A phenylalanine on one of the target's helices marks this binding site, with side chains from two loops of the starting nanobody gathered around its ring. The target is a DUF4817 domain-containing protein from Araneoidea, possibly a single domain of it. All structures and outcomes here are model predictions, untested by experiment.

Target sequence: MWTPQQKAQCVSWFIETKSDTQVQRNFRTNFQRDPPSRPSIRAWHTSFMSTGSVLHKSGAGRPSTSPENVERIRP

Starting nanobody: QVQLQESGGGLVAAGGSLRLSCAASGNTSHLRISGWYRQAPGKERELVASILVNGRTDYADSVKGRFTISRDNAKNTVYLAMASLKPEDTAVYYCAAGLVLEPDPDLMSSDGYVYWGQGTQVTVSS

In silico complex, binder last:
Amino acid sequence: MWTPQQKAQCVSWFIETKSDTQVQRNFRTNFQRDPPSRPSIRAWHTSFMSTGSVLHKSGAGRPSTSPENVERIRP
Amino acid sequence: QVQLQESGGGLVAAGGSLRLSCAASGNTSHLRISGWYRQAPGKERELVASILVNGRTDYADSVKGRFTISRDNAKNTVYLAMASLKPEDTAVYYCAAGLVLEPDPDLMSSDGYVYWGQGTQVTVSS
């Protein structure tokens, strides 16, 4: 239904404008179609903030091969 | 609002080298992935190199071993070092940046790129 690129664009606009309604207006202008619902936009933003936090924690994300080296480097 | 500005394009002889720069300004704290696209005349735009905020990189097969993407976090700048240039590398090169919505993204996917530079011309002469 919604493409990953459309979701990414909505999240970016939400971060920039802080307004799910403004995201809807931007979506209509940019994609020439009816936008996602306001709750969907907010949910995608919340999910992005959780996923982004996980992505930053360990670099490569190697849970089984190098936990001891990561532990020594962590502040 | 994020703004991307490329520099470093120009004319270079085949076999030569260039380094492209992409400076990001504005609120960049949500950017998770950056990349370089290129578009030759009459062809579709293609992603040639990407770098994730954790340092992971990937490349199109056509540029592997010749191009290197890197990032200077202190300067909010992404680079594309291009070596062993060929005439078929001639294109407008675009810096792009965006978001990652999945924990283990496909780095050669276009899905997260939402900000774009204006492009810089690279011409490789024979």
């Amino acid at each position: 239904m919604w493409t990953p690129q459309q979701k990414a664009q909505c999240v970016s606009w939400f971060i920039e404008t802080k307004s799910d309604t403004q995201v809807q207006r931007n979506f209509r202008t940019n994609f020439q179609r009816d936008p996602p619902s306001r709750p969907s936009i907010r949910a995608w933003h919340t999910s992005f903030m959780s996923t982004g936090s996980v992505l930053h924690k360990s670099g490569a994300g190697r849970p089984s091969t190098s936990p001891e080296n990561v532990e020594r480097i962590r502040p | 609002q994020v703004q991307l500005q490329e520099s470093g394009g120009g004319l270079v002889a085949a076999g030569g080298s260039l380094r492209l720069s992409c400076a990001a300004s504005g609120n960049t704290s949500h950017l998770r992935i950056s990349g370089w696209y290129r578009q030759a005349p009459g062809k579709e735009r293609e992603l040639v190199a990407s770098i994730l905020v954790n340092g992971r990189t990937d490349y199109a097969d056509s540029v592997k071993g010749r191009f290197t993407i890197s990032r200077d976090n202190a300067k909010n700048t992404v680079y594309l070092a291009m070596a062993s240039l060929k005439p078929e590398d001639t294109a407008v090169y675009y810096c792009a940046a965006g978001l990652v919505l999945e924990p283990d993204p496909d780095l050669m996917s276009s899905d997260g790129y939402v900000y774009w530079g204006q492009g810089t011309q690279v011409t490789v002469s024979s």

Numbering is sequential along each chain, not by an antibody scheme. The phenylalanine is target F48, touched by binder H30 and R32 in CDR1 and by L99 and L101 in CDR3. CDR3 also lies along the target helix running from P4 to E16, while binder V53 in CDR2 meets target H56. Each round modifies the current lead, initially this design, and is compared with it.

In round 1, G112E in CDR3 is expected to leave binding about as is. The glycine only grazes target A8, and the glutamate rests against target P4 without finding a charged partner. The substitution is not kept.

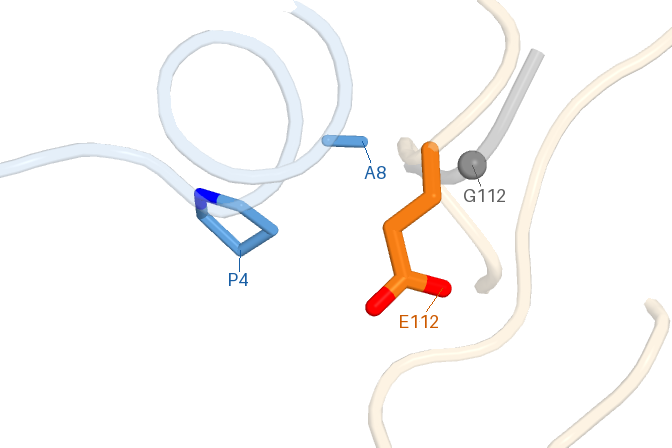
G112E beside target P4 and A8, with the old side chain gray, the new one orange and target residues blue. Here and below, any dashes link polar atoms that lie close in one sampled model; the description keeps to bonds found in a majority of the models.

For Y115D in round 2, the takeaway is that predicted binding deteriorates. This CDR3 tyrosine lies against target S12 and E16 and hydrogen-bonds to E16. Aspartate removes the ring and could bring a negative charge near that glutamate. The variant cannot be placed reliably and is dropped.

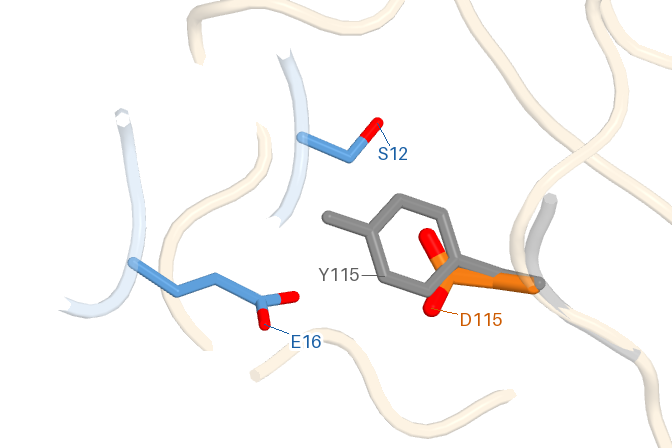
Y115D overlaid on the earlier pose, with target S12 and E16.

Round 3 tries Y115N, which seems to hurt modelled binding and is discarded. Its placement is also uncertain. Because asparagine is neutral, charge alone cannot explain both results, and the likelier common cause is the loss of tyrosine's reach and flat surface.

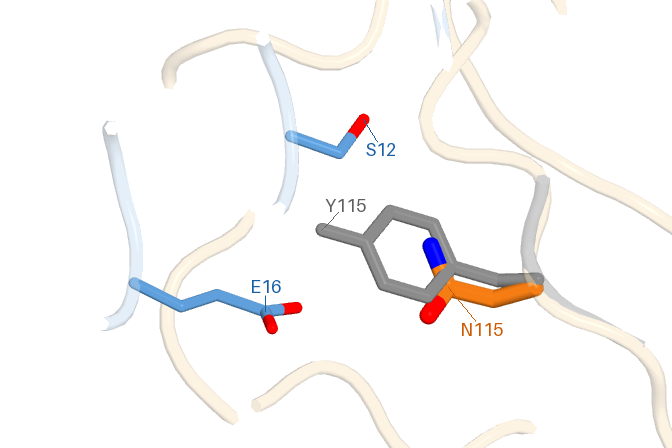
Y115N overlaid on the earlier pose, with target S12 and E16.

In round 4, L101V with Y115A, both in CDR3, is expected to weaken binding. Binder L101 spans target K7, A8 and F48, which the shorter valine may struggle to do, and alanine lacks the tyrosine's ring and hydroxyl. No dependable pose emerges, the two effects cannot be separated, and neither substitution is kept.

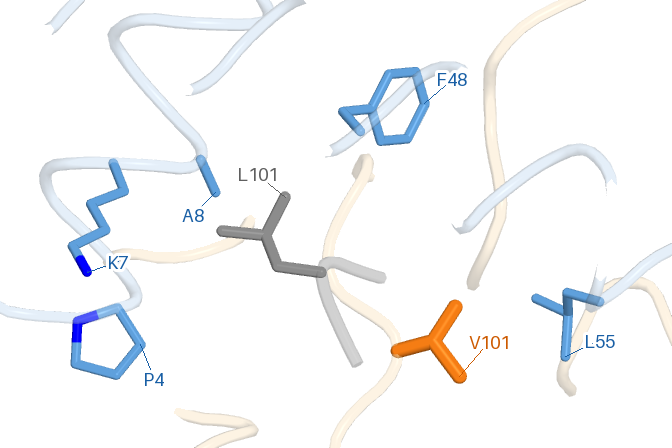
L101V overlaid on the earlier pose, with target K7, A8 and F48.

The verdict on P103Y in round 5 is that predicted binding deteriorates. This CDR3 proline only brushes target T51 and L55, and the tyrosine variant's position is unresolved. Proline may help by restraining the loop, or tyrosine may be too bulky. The starting design remains the current lead.

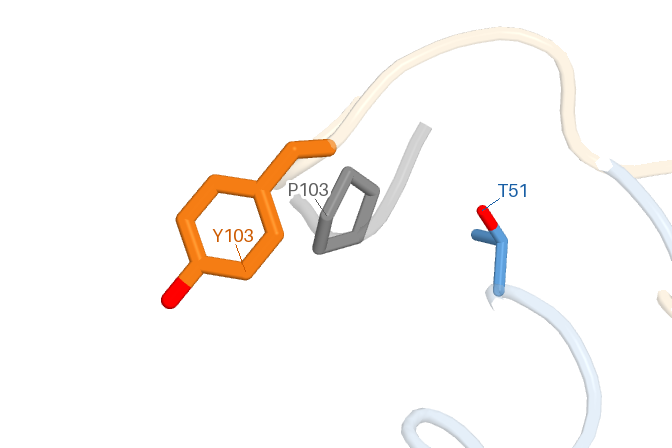
P103Y overlaid on the earlier pose, with target T51.

Round 6 combines R32H in CDR1 with E102D and V114I in CDR3, and the set seems to help modelled binding. Where the arginine contacts target F48, the compact histidine ring also meets T51 and L55. Binder residue 102 goes from grazing target T51 to making a backbone hydrogen bond with it, while isoleucine keeps valine's contacts with target A8 and Q9.

Binder L101 also gains a backbone hydrogen bond to target T51 and trades A8 for W44. Binder N54 picks up target L55 as V100 loses it, and binder L99 leaves target S12. A closer fit around T51 plausibly explains the gain, though no substitution is isolated. All three enter the current lead.

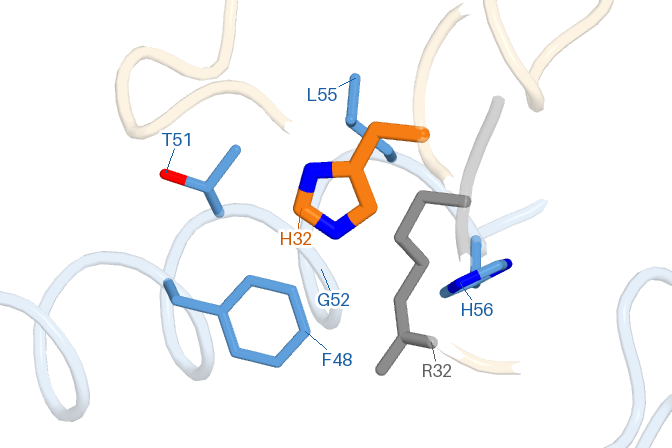
R32H with target F48, T51, G52 and L55.

In round 7, L101K with P105V, both in CDR3, is expected to improve binding. The lysine retains target F48 and the backbone bond to T51, but gives up leucine's packing against K7, W44 and S47 and puts a positive charge near K7. Binder residue 105 has no stable target contact before or after.

These local changes do not explain the gain, which may arise elsewhere. Binder H32 now hydrogen-bonds to the target F48 backbone, binder P103 settles against target L55, and binder H30 moves from target F48 to S12. Both substitutions are carried forward.

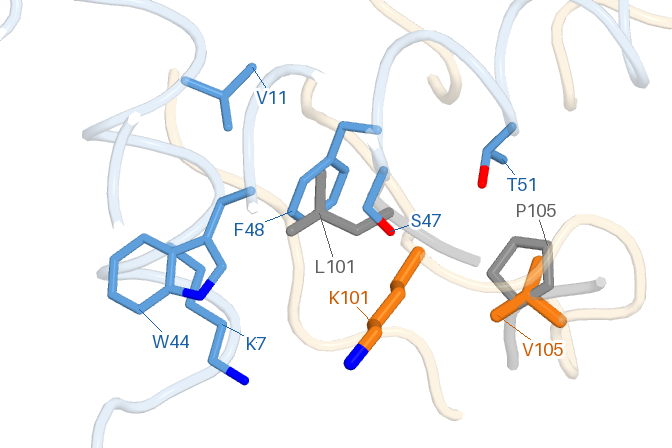
L101K and P105V, with target K7, W44, F48 and T51.

For R56P in round 8, the takeaway is that predicted binding deteriorates sharply. This CDR2 arginine makes only glancing contact with target G61, so lost contacts say little about why the pose becomes uncertain. Proline may distort the loop that carries binder V53. The substitution is dropped.

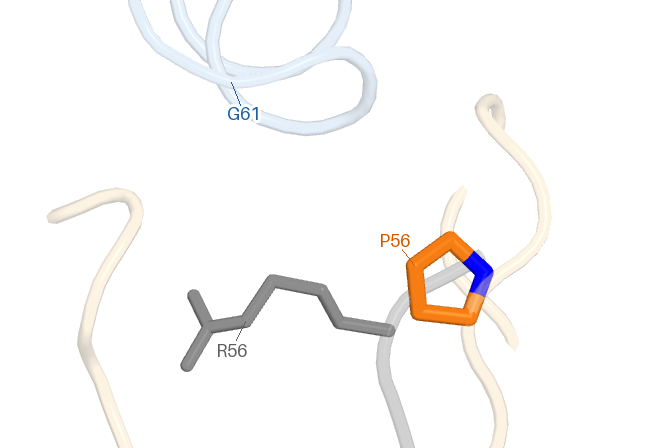
R56P with target G61.

Round 9 pairs D102G with D104S in CDR3, which seems to hurt modelled binding badly. In the current lead, D102 only skims target T51 and D104 has no lasting target contact, yet the variant has no reliable placement. Added flexibility or the loss of two negative charges could be responsible. Both aspartates stay.

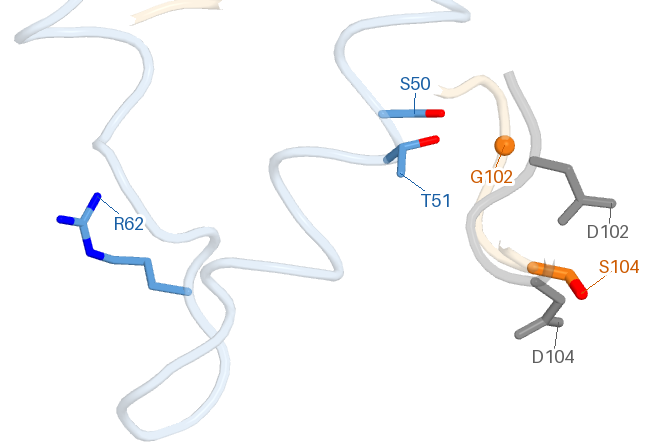
D102G and D104S, with target S50, T51 and R62.

In round 10, V100L with K101L, both in CDR3, is expected to improve binding. The restored leucine removes the like charge near target K7 and packs against K7, V11, W44 and S47, keeping the backbone bond to T51. This largely nonpolar patch appears to suit it. Binder residue 100 remains peripheral, lightly touching target F48 and T51.

The pose shifts, so that binder H30 leaves target S12 for F48, L99 regains S12, D102 recovers its backbone bond to T51, and H32 loses its bond to F48. Both substitutions join the current lead. Since leucine returns alongside another change, its own advantage over lysine is not established.

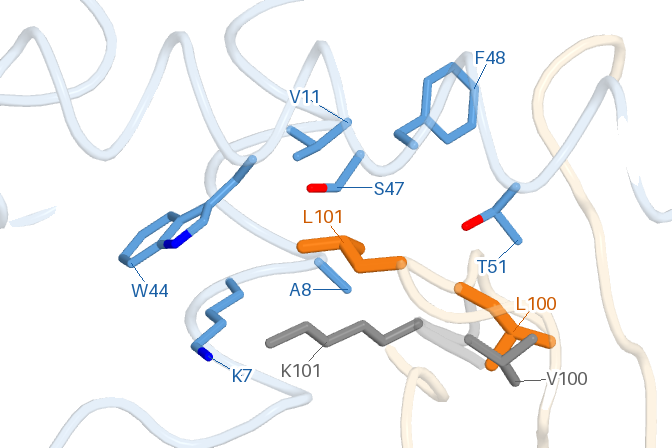
K101L and V100L, with target K7, V11, W44, S47 and T51.

The verdict on round 11, H30L and H32Q in CDR1 with L101I in CDR3, is that predicted binding deteriorates steeply. Binder L30 keeps target I15 but loses F48. Binder Q32 keeps target F48 and L55 but loses T51 and G52, and binder I101 no longer reaches target S47.

Binder L99 also loses target A8, and the backbone bond from binder D102 to target T51 disappears. A new contact between binder N54 and target L55 apparently does not compensate. The histidine rings and leucine seem to cover this surface more fully as a set, and they are retained.

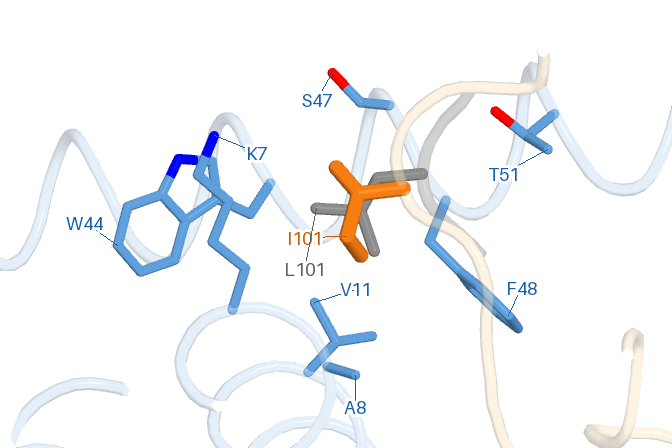
L101I with target K7, V11, W44, S47 and T51.

Round 12 introduces L100F and L101Q in CDR3, which seem to hurt modelled binding severely and are discarded. The complex is too uncertain to show new contacts. Phenylalanine may crowd the edge near target F48 and T51, or glutamine's amide may be poorly suited to leucine's place against target V11 and W44.

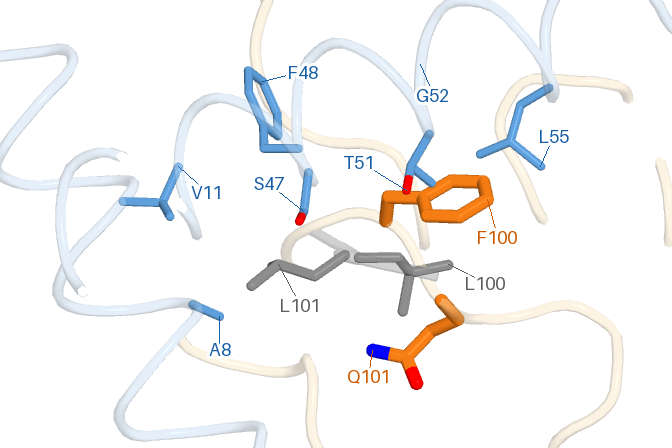
L101Q and L100F overlaid on the earlier pose, with target V11, S47, F48 and T51.

In round 13, G112P in CDR3 is expected to improve binding. Glycine lightly touches target P4, Q5 and A8, and proline only brushes P4 and A8. The pose shifts, with binder N54 gaining target L55 while binder L99 loses target S12 and binder D111 loses target P4.

The contacts offer no clear explanation. Proline may hold the loop in a favorable shape, which would fit the lack of benefit from the more flexible glutamate in round 1. This single substitution enters the current lead.

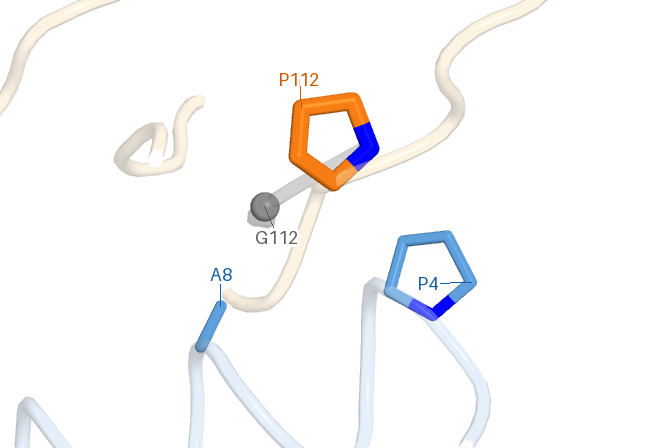
G112P with target P4 and A8.

For L99R, L100S and I114F in round 14, all in CDR3, the takeaway is that predicted binding deteriorates greatly. Arginine brings a charge to leucine's nonpolar seat on target A8, V11 and F48. Phenylalanine adds bulk where isoleucine fits against target Q5, A8 and Q9, and serine shrinks a peripheral side chain. Any of these could account for the ill-defined pose, and none is kept.

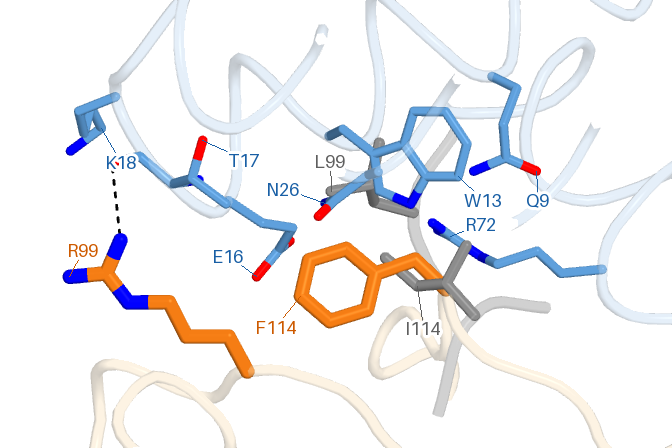
I114F and L99R, with target Q9, W13 and E16.

Round 15 tests L99V with L101K in CDR3, which seems to hurt modelled binding heavily and leaves the placement unreliable. Valine may fall short of target A8, V11 and F48, while lysine replaces the leucine lying against target K7, W44 and F48. Lysine was part of an improved design in round 7, so the valine or the changed surroundings may matter here. Both leucines stay.

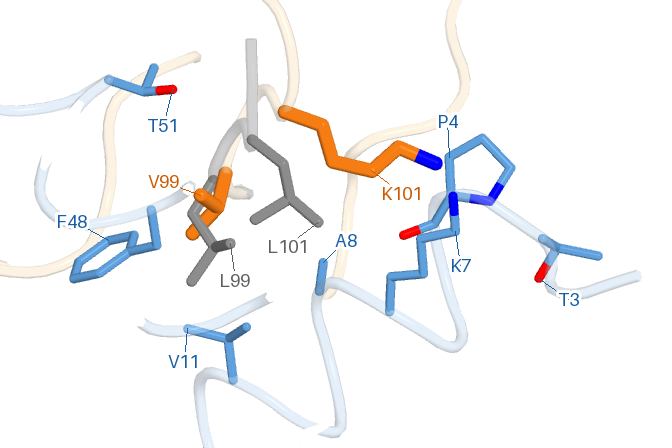
L101K and L99V overlaid on the earlier pose, with target K7, A8, V11 and F48.

In round 16, D104Y, D106Y and S110Q in CDR3 are expected to weaken binding greatly. Neither aspartate holds a consistent target contact, and the serine only grazes target P4, so the contacts do not explain why the variant lacks a settled pose. Replacing two small charged residues with aromatic rings may reshape the loop. The current lead is unchanged.

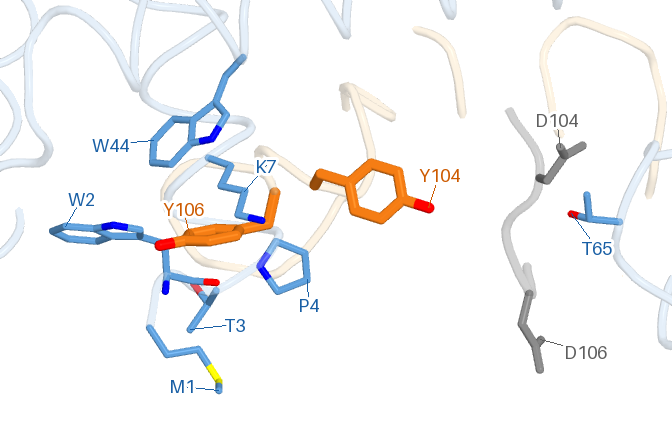
D104Y and D106Y overlaid on the earlier pose, with target W2, P4, K7 and W44.

The verdict on round 17, H32R in CDR1 with S110Q in CDR3, is that predicted binding deteriorates markedly. The pose is uncertain and the pair is dropped. Histidine covers target F48, T51, G52 and L55, whereas arginine in the starting design contacted only F48. That favors histidine, but S110Q, at the fringe near target P4, also appears in round 16 and may contribute to both losses.

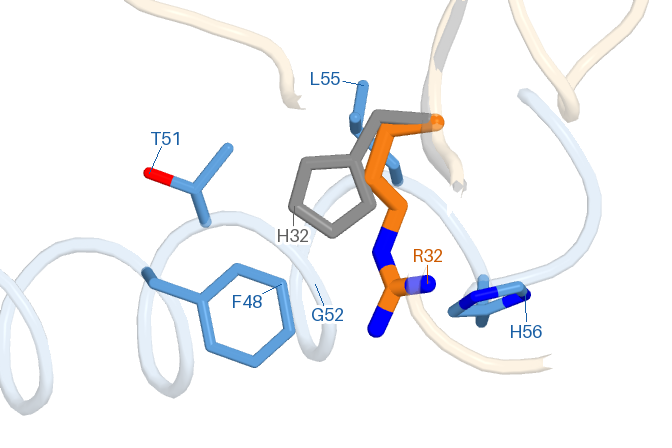
H32R overlaid on the earlier pose, with target F48, T51, G52 and L55.

Round 18 pairs L101F with P103G in CDR3, which seems to hurt modelled binding badly and gives no trustworthy placement. Phenylalanine may be too large for leucine's position against target K7, W44 and F48. Glycine removes both the proline's rigidity and the ring that now rests on target T51, V54 and L55. Neither is carried forward.

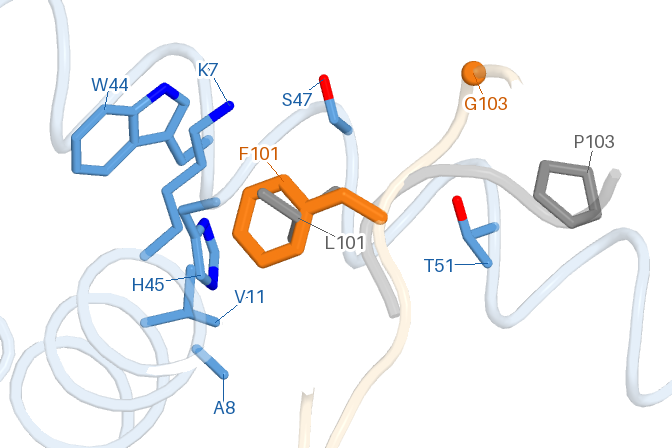
L101F and P103G overlaid on the earlier pose, with target K7, W44 and T51.

The best design overall is the current lead from round 13, which differs from the start by R32H, V100L, E102D, P105V, G112P and V114I. It is predicted to bind far better than the starting nanobody, with a confidently modelled interface. In this complex, binder Y115 hydrogen-bonds to target S12 rather than E16, and framework residue Q1 bonds to S12 as well.

Final nanobody: QVQLQESGGGLVAAGGSLRLSCAASGNTSHLHISGWYRQAPGKERELVASILVNGRTDYADSVKGRFTISRDNAKNTVYLAMASLKPEDTAVYYCAAGLLLDPDVDLMSSDPYIYWGQGTQVTVSS

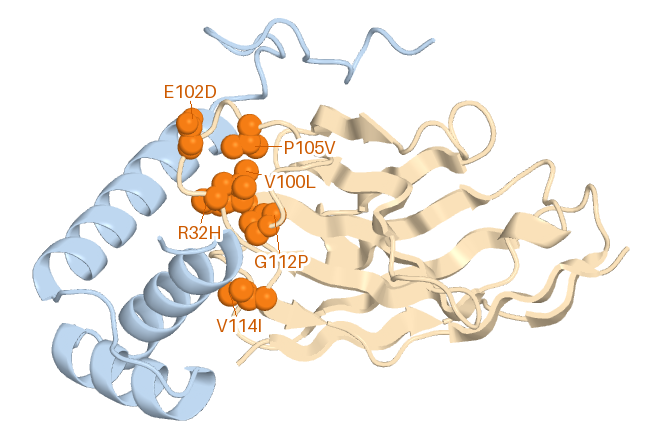
The final complex, with the target pale blue, the binder pale orange and side chains that differ from the start as orange spheres.

The predictions favor a binder that surrounds target F48 with moderately sized side chains. Leucines at binder positions 99 and 101 cover the patch formed by target A8, V11, W44 and the nonpolar stem of K7, while histidines at 30 and 32 extend the coverage to target I15, T51, G52 and L55. Target T51 takes backbone hydrogen bonds from binder L101 and D102, with binder P103, V53 and N54 lying against nearby target L55. Along the other helix, the preferred side chains are a branched aliphatic one at binder position 114, a long hydrogen-bonding aromatic at 115 and a proline at 112.

The predictions argue against short polar residues at binder position 115, proline at 56 and replacement of P103. With less certainty, because these substitutions come in groups, they also disfavor shortening or charging L99, placing an aromatic ring at 101, replacing the CDR1 histidines and removing the CDR3 aspartates at 102, 104 and 106, even where these make little direct contact with the target.